An arginine juts from a loop of the target, a bacterial MarR-family transcriptional regulator, offering a binder a positive charge, a long side chain to lie against and a backbone open to hydrogen bonds. The starting design, a 65-residue minibinder, meets this loop with its third helix, while its first helix lies across a neighbouring helix and strands.

Target sequence: MDNLKKHSCYCINFRRAANSITKYYDNYLKKAGLTINQFSLLKNILKIEPASVSEIAVKVGLERTTVVRNLKSLFKERLIEDISEKFERNKKVRLTEKGKKTLNSAIPLWEEAQKDIENKIGKENFTNLLKTFDSLNKLDIDN

Starting binder: MTMRELMLALYLDKQDIIAANTPESRAEGRELIKVFEGIHNDGSNEPEDRQKAKWYIEDLQEFLQ

Structure prediction before any mutation:
């Protein structure tokens, strides 16, 4: 009993669950050539474009290192482009036409993953999970 | 690759270098400064590209301090 509870750390369990669900969504999105992180970036860039790296990081709630690595990949695949003004210090990006088409092809795949997860978790558990996420997102380190 | 595309690629490399902040990324930062110096010092480049290169040199120099 006691040894099993040592491995019941809430932080580690959430991390393991996050890794598992990420792989699950990546599998659904594979047909569109995207990971879930790339999908999330394209979706959110479209909402706020023209978007700086900082604005994107705030919008998606990911660490800057993760955001920059994914932006480099999206740029290499020609899914985003620079739309910053001529003498603007910070680069701003938007989706290319290829980026919009890729996002559009991925949306129904993402919707399938959403539905499948809701079915596997169950409506009551999903509702409780959302409340839990809301509470966790309000945790304050420095107060 | 157009200059606009090249400048975005180099800008993202700068962002990656600064975010990583390892001995390896700091060495990469010193090499990237030389690339931006080449762009800034080449009078055949457009004024906006030369100005951006100057700004990105400043960003990297501040990071390396």

All structures and changes in binding here are computed, not measured, and reflect how a structure prediction model rates each variant's interface. Each candidate makes one or more swaps in the parent sequence, the best binder design so far, and is compared with it.

## Candidate 1: Q15R

Q15, on the binder's first helix, rests against target V68. What happens if it becomes arginine?

Prediction: A large loss in binding is expected. R15 keeps that contact and reaches target V53, but sits near target R64, so repulsion between positive charges may be the cost. Binder K52 also loses its hydrogen bond to the backbone of target K86.

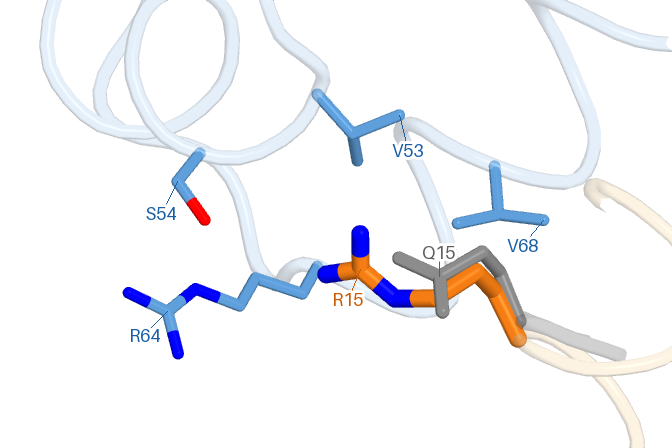
Q15R, with the old side chain in gray, the new one in orange and target V53, S54, R64 and V68 in blue. In every panel, a dashed line is a polar contact in that particular model; the text counts only contacts that most of the models share.

## Candidate 2: D59W

On the third helix, binder D59 forms a salt bridge with the target's loop arginine, R89. Can tryptophan take its place?

Prediction: This should be a much weaker binder. W59 lies against R89 but cannot pair with its charge. Binder W55 and E58 lose their polar links to R89, and binder K52 its hydrogen bond, suggesting that the aspartate helps hold the whole loop in position.

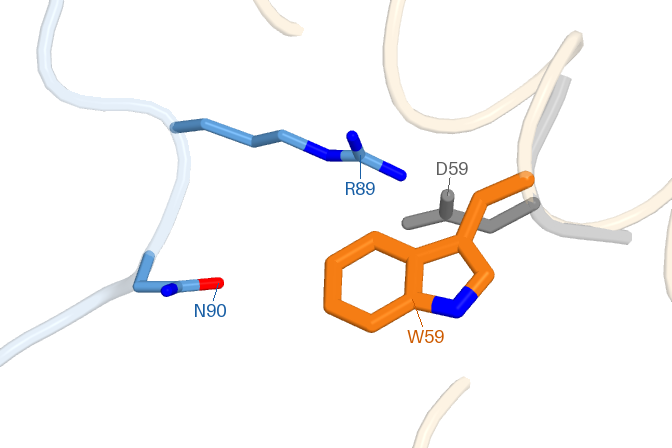
D59W beside target R89 and N90.

## Candidate 3: W55E

Binder W55, also on the third helix, covers target F87, E88 and R89 and makes a backbone hydrogen bond to R89. How does glutamate fare here?

Prediction: The swap is predicted to destabilize the complex greatly. The binder can no longer be placed reliably. A charge that complements the arginine probably cannot replace the broad surface of the indole ring.

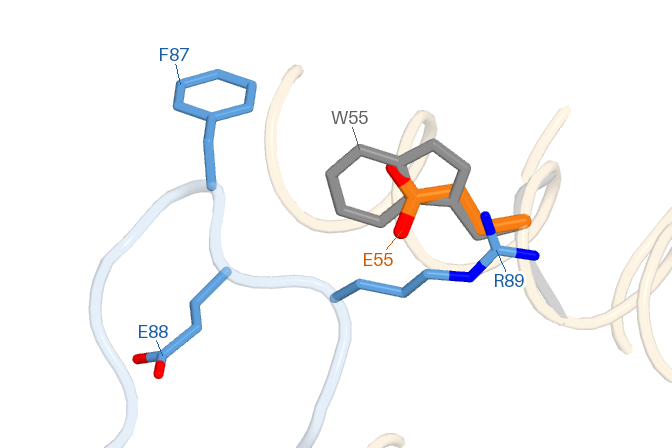
W55E laid onto the parent's pose, with target F87, E88 and R89.

## Candidate 4: W55Q

What if the same tryptophan, spread across target F87 to R89, becomes neutral glutamine?

Prediction: Again there is a large predicted loss, with no dependable binding geometry. Since an acid and an amide fare alike, the missing ring is a likelier cause than charge.

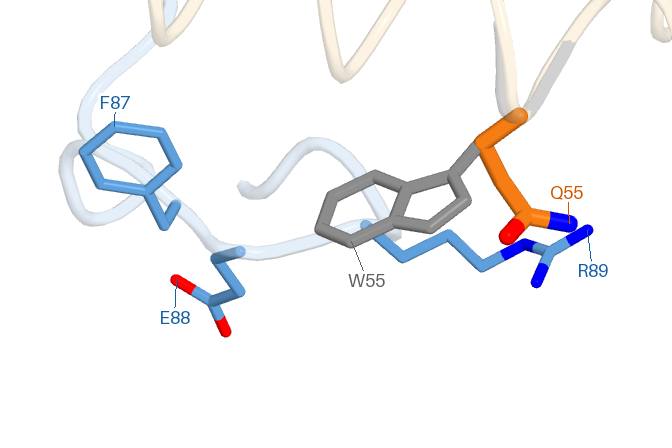
W55Q superimposed on the parent's pose, with target F87, E88 and R89.

## Candidate 5: D16A

D16, on the binder's first helix, touches target V68 and forms a salt bridge with target K72. What does trimming it to alanine do?

Prediction: The candidate is expected to be a stronger binder, and it becomes the parent sequence. A16 only grazes V68 and the bridge is gone, but binder A19 now meets target R64. Aspartate is a poor helix former and costly to strip of water, which may have outweighed its bridge.

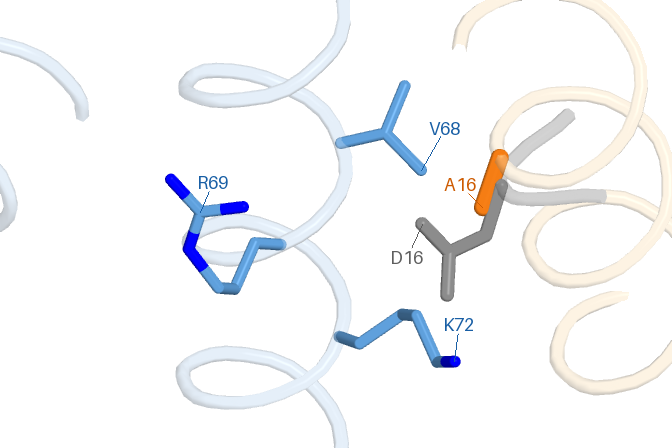
D16A near target V68, R69 and K72.

## Candidate 6: A16E, A20E and N45Y

Binder A16 and A20, on the first helix, just brush target V68 and T65 respectively, while N45, in a binder loop, has no lasting target contact. What comes of two glutamates and a tyrosine?

Prediction: Together they bring a predicted gain, and all three are carried forward. E16 lies against V68 and restores the bridge to target K72, E20 skims target T65 and R69, and Y45 finds no steady partner. Glutamate at 16 may supply the charge while suiting a helix better than aspartate, but no swap can be credited individually.

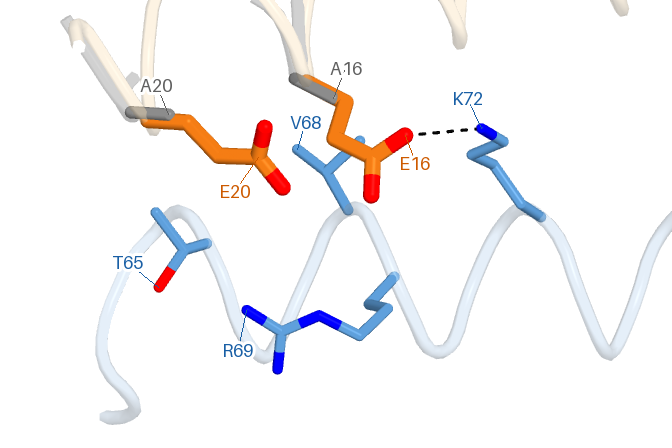
A16E and A20E with target T65, V68, R69 and K72.

## Candidate 7: Q61E

Q61 sits on the binder's third helix without consistently touching the target. Does a negative charge there matter?

Prediction: Computed binding is essentially unchanged, and the parent sequence stays. E61 has no steady contact either, so the charge is probably too remote to count.

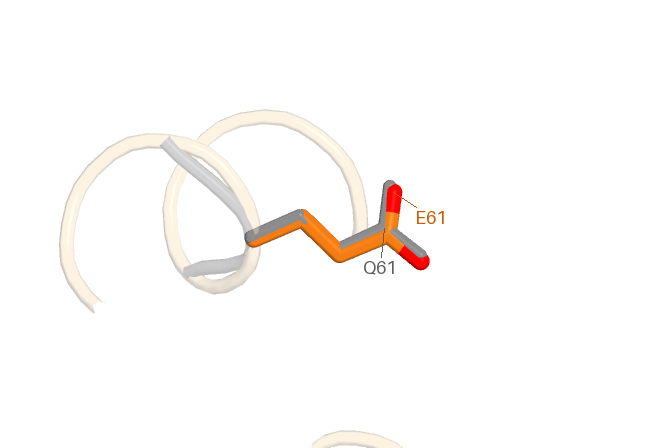
Q61E, with no target residue close enough to draw.

## Candidate 8: W55Y

Can tyrosine, another aromatic residue, stand in for binder W55 against target F87, E88 and R89?

Prediction: A weaker binder is expected. Y55 keeps both the packing and the backbone hydrogen bond with R89 but lets go of F87 and E88. Binder K52 picks up contacts with target F87 and the backbone of target E85, apparently too little to make up for the smaller ring.

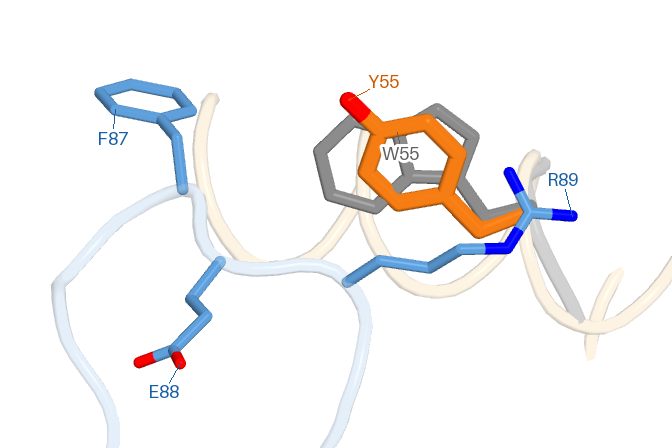
W55Y against target F87, E88 and R89.

## Candidate 9: E5M, Y11R and E48Q

On the first helix, binder E5 touches target F75, and binder Y11 lies along target N90 and K91. On the third, binder E48 meets target K86 and F87. What follows if they become methionine, arginine and glutamine?

Prediction: The predicted loss is large, and the binder's placement becomes uncertain. Removing two acids and adding an arginine may suit this basic surface poorly, as may losing the tyrosine ring, but the effects cannot be separated.

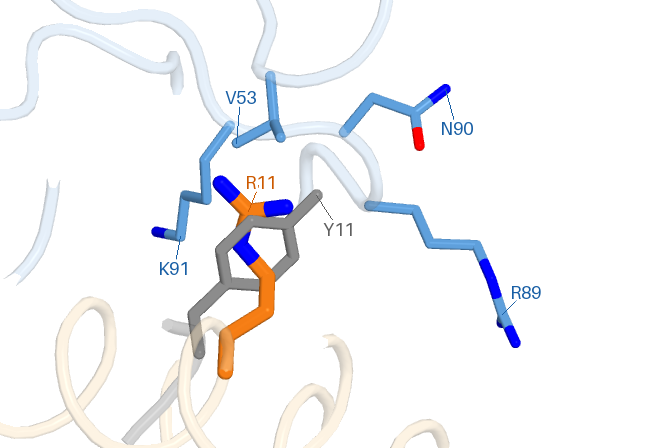
Y11R with target V53, R89, N90 and K91.

## Candidate 10: K52N

K52, on the binder's third helix, donates a hydrogen bond to the backbone of target K86 and lies near target K91. How does asparagine compare?

Prediction: The swap is predicted to stabilize the complex and joins the parent sequence. N52 has only glancing contact with target E88 and K91, while binder Y11 gains a hydrogen bond to the K91 backbone. Relieving repulsion between the lysines is plausibly worth more than the bond given up.

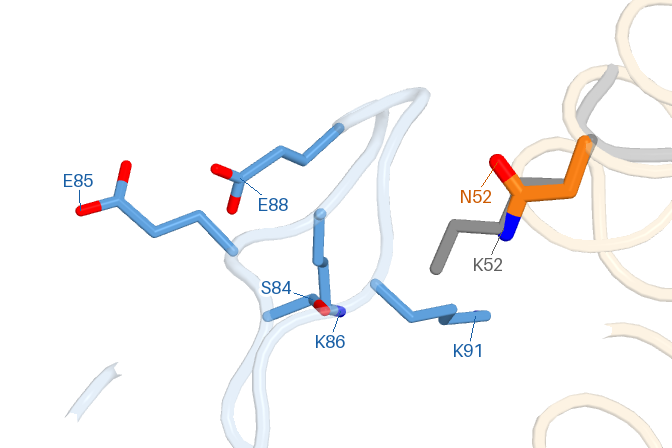
K52N among target S84, E85, K86, E88 and K91.

## Candidate 11: W55S

In this parent sequence, binder W55 still spans target F87, E88 and R89. What happens with a small serine?

Prediction: The complex is predicted to be strongly destabilized. S55 retains only the backbone hydrogen bond to R89. Binder Y11 loses its bond to target K91 and binder E58 its bridge to R89, so the large ring seems to support contacts beyond its own.

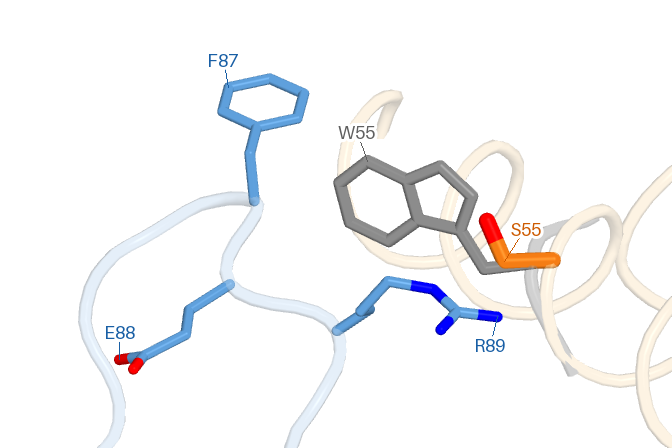
W55S beside target F87, E88 and R89.

## Candidate 12: Y11Q, A19V and P47L

Binder Y11 contacts target N90 and K91, binder A19 nestles against target R64 and T65, and binder P47, early in the third helix, grazes target F87. How do glutamine, valine and leucine do in their places?

Prediction: A far weaker binder is expected, with no trustworthy pose to inspect. Loss of the tyrosine could be responsible, and branched valine might crowd position 19, but this candidate cannot distinguish the causes.

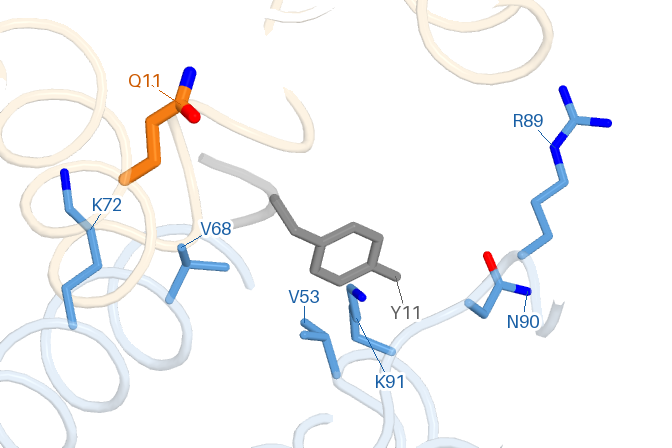
Y11Q laid onto the parent's pose, with target residues including R89, N90 and K91.

## Candidate 13: L12Y, E48K and D59V

Binder L12, on the first helix, sits against target L71 and K72. Binder E48 touches target K86 and F87, and binder D59 pairs with target R89. What do tyrosine, lysine and valine bring?

Prediction: They bring a large predicted loss and leave the binding arrangement unresolved. Tyrosine may be too bulky, lysine faces a basic loop, and valine cannot form a salt bridge. Any of these could contribute.

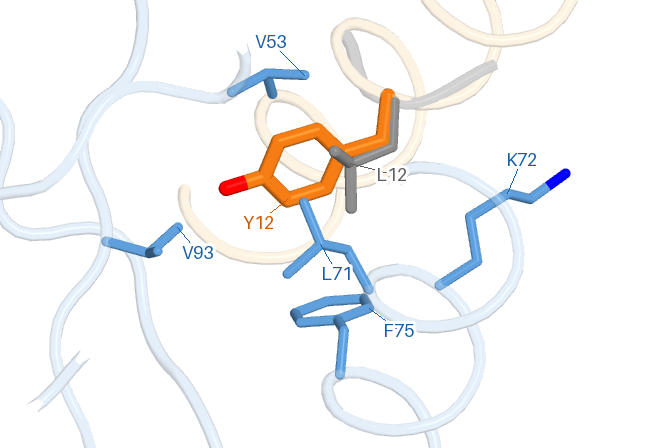
L12Y superimposed on the parent's pose, with target V53, L71, K72, F75 and V93.

## Candidate 14: Q15G

Binder Q15 leans on target V68. What if glycine removes the side chain altogether?

Prediction: Severe destabilization is predicted, and no convincing pose emerges. Glycine gives up the packing and may loosen the helix. Taken with Q15R, this suggests that the position needs a side chain that fills the space without a positive charge.

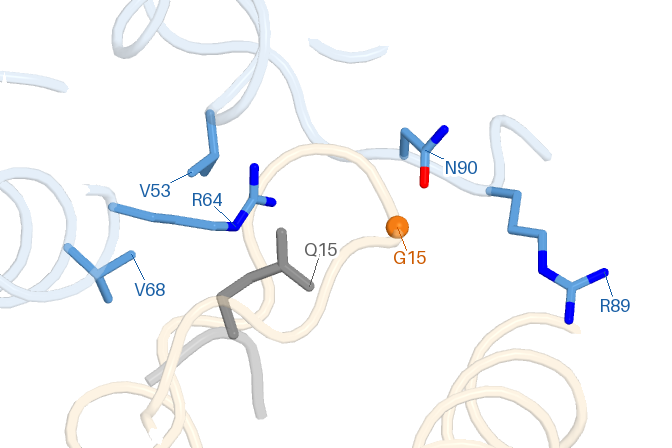
Q15G laid onto the parent's pose, with target residues including V53, R64 and V68.

## Candidate 15: L8N, Y11R and E48W

L8, on the binder's first helix, is tucked among target F75, E81, D82, K91 and V93. Binder Y11 meets target N90 and K91, and binder E48 meets target K86 and F87. How does the interface respond to asparagine, arginine and tryptophan?

Prediction: Modelled binding falls sharply, and the binder's position is in doubt. Asparagine is probably a poor match for the partly hydrophobic pocket, and arginine adds positive charge near K91, though no swap is tested alone here.

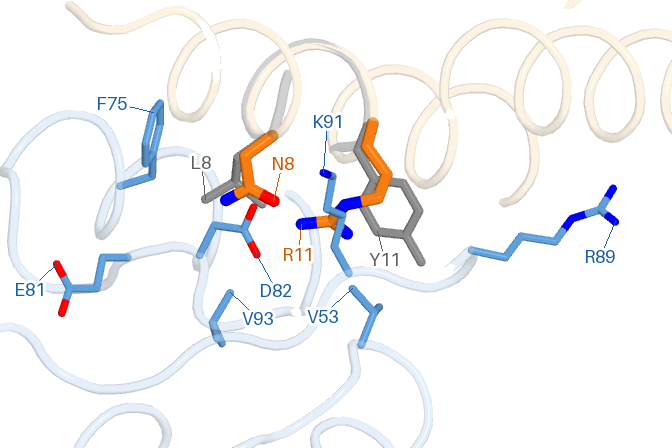
L8N and Y11R overlaid on the parent's pose, with target residues including F75, D82, K91 and V93.

## Candidate 16: N52E

Binder N52 lightly touches target E88 and K91. What does a negative charge do here?

Prediction: Binding is expected to stay about the same, so N52 remains. E52 forms a salt bridge with K91, but binder Y11 loses its hydrogen bond to that residue and binder Y56 its packing against target R89. These changes may cancel out.

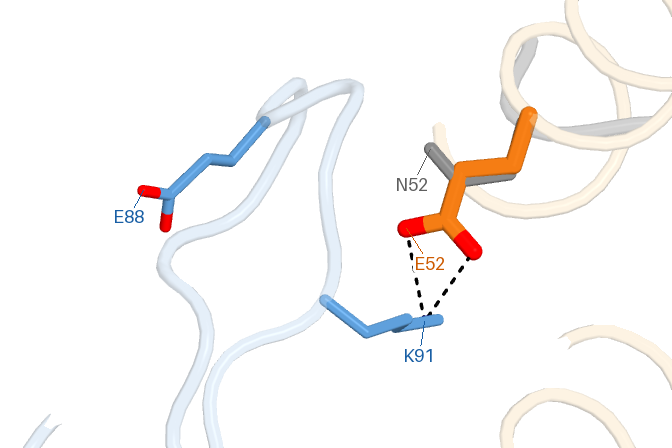
N52E with target E88 and K91.

## Candidate 17: Y11Q

Binder Y11 lies along target N90 and K91 and bonds to the K91 backbone. What does glutamine do as the only swap?

Prediction: It is enough for a large predicted loss. Q11 still touches K91 but loses N90 and the hydrogen bond, and binder Y56 no longer rests against target R89. Binder Q15 gains contact with target V53 and a hydrogen bond to target R64, yet these apparently cannot replace the tyrosine's reach and flat surface.

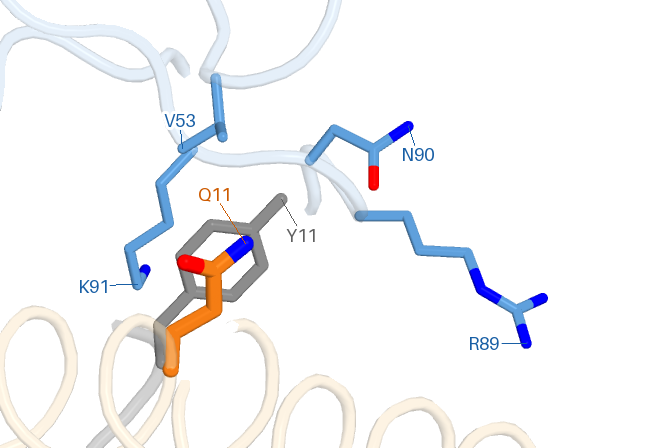
Y11Q near target V53, R89, N90 and K91.

## Candidate 18: E20Q

In the model of the current parent sequence, binder E20 forms a salt bridge with target R69. What happens when glutamine removes the charge?

Prediction: There is no appreciable change in predicted binding, and E20 is kept. Q20 loses the bridge and merely brushes target T65. The pairing probably contributes little, as is common at the watery edge of an interface.

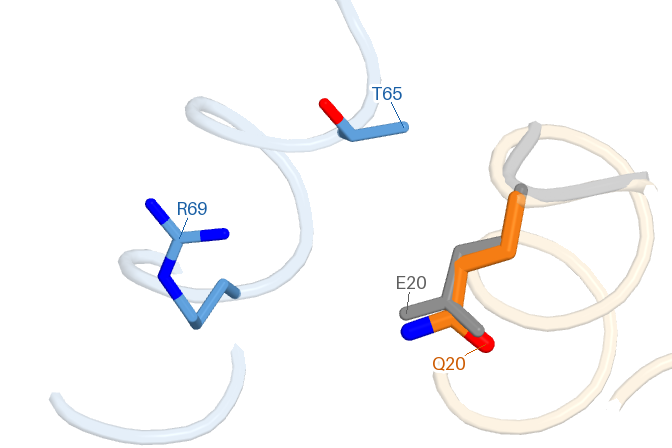
E20Q beside target T65 and R69.

## What this target wants

The best design is candidate 10, which differs from the start by D16E, A20E, N45Y and K52N. It is expected to be a much stronger binder than the starting design, and its interface is modelled with confidence.

Final binder: MTMRELMLALYLDKQEIIAENTPESRAEGRELIKVFEGIHNDGSYEPEDRQNAKWYIEDLQEFLQ

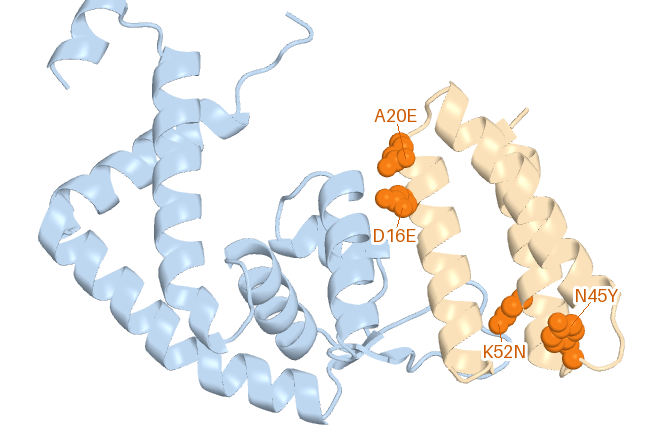
The final complex, with the target in pale blue, the binder in pale orange and side chains that differ from the start as orange spheres.

The predictions favor two aromatic binder residues against the target's loop: tryptophan at 55 across F87, E88 and R89, and tyrosine at 11 along N90 and K91. Even tyrosine falls short at 55, and the nonaromatic replacements cost far more. They also favor aspartate at binder position 59, which joins Y56 and E58 around target R89, and glutamine at 15 against target V68. Binder L8 and L12 supply hydrophobic packing, though they are only swapped alongside other residues, and binder R4, which pairs with target D82, is untested.

On this basic surface, the predictions favor keeping positive charge away from binder positions 15 and 52, near target R64 and K91. Asparagine and glutamate serve about equally at 52, as do glutamate and glutamine at 20, so an extra salt bridge is no guarantee of a predicted gain. At binder position 16, alanine is preferred to aspartate, and glutamate is supported only as part of a combined swap. The changes to avoid are shrinking the aromatic anchors, giving up the acid at 59 and putting glycine at 15.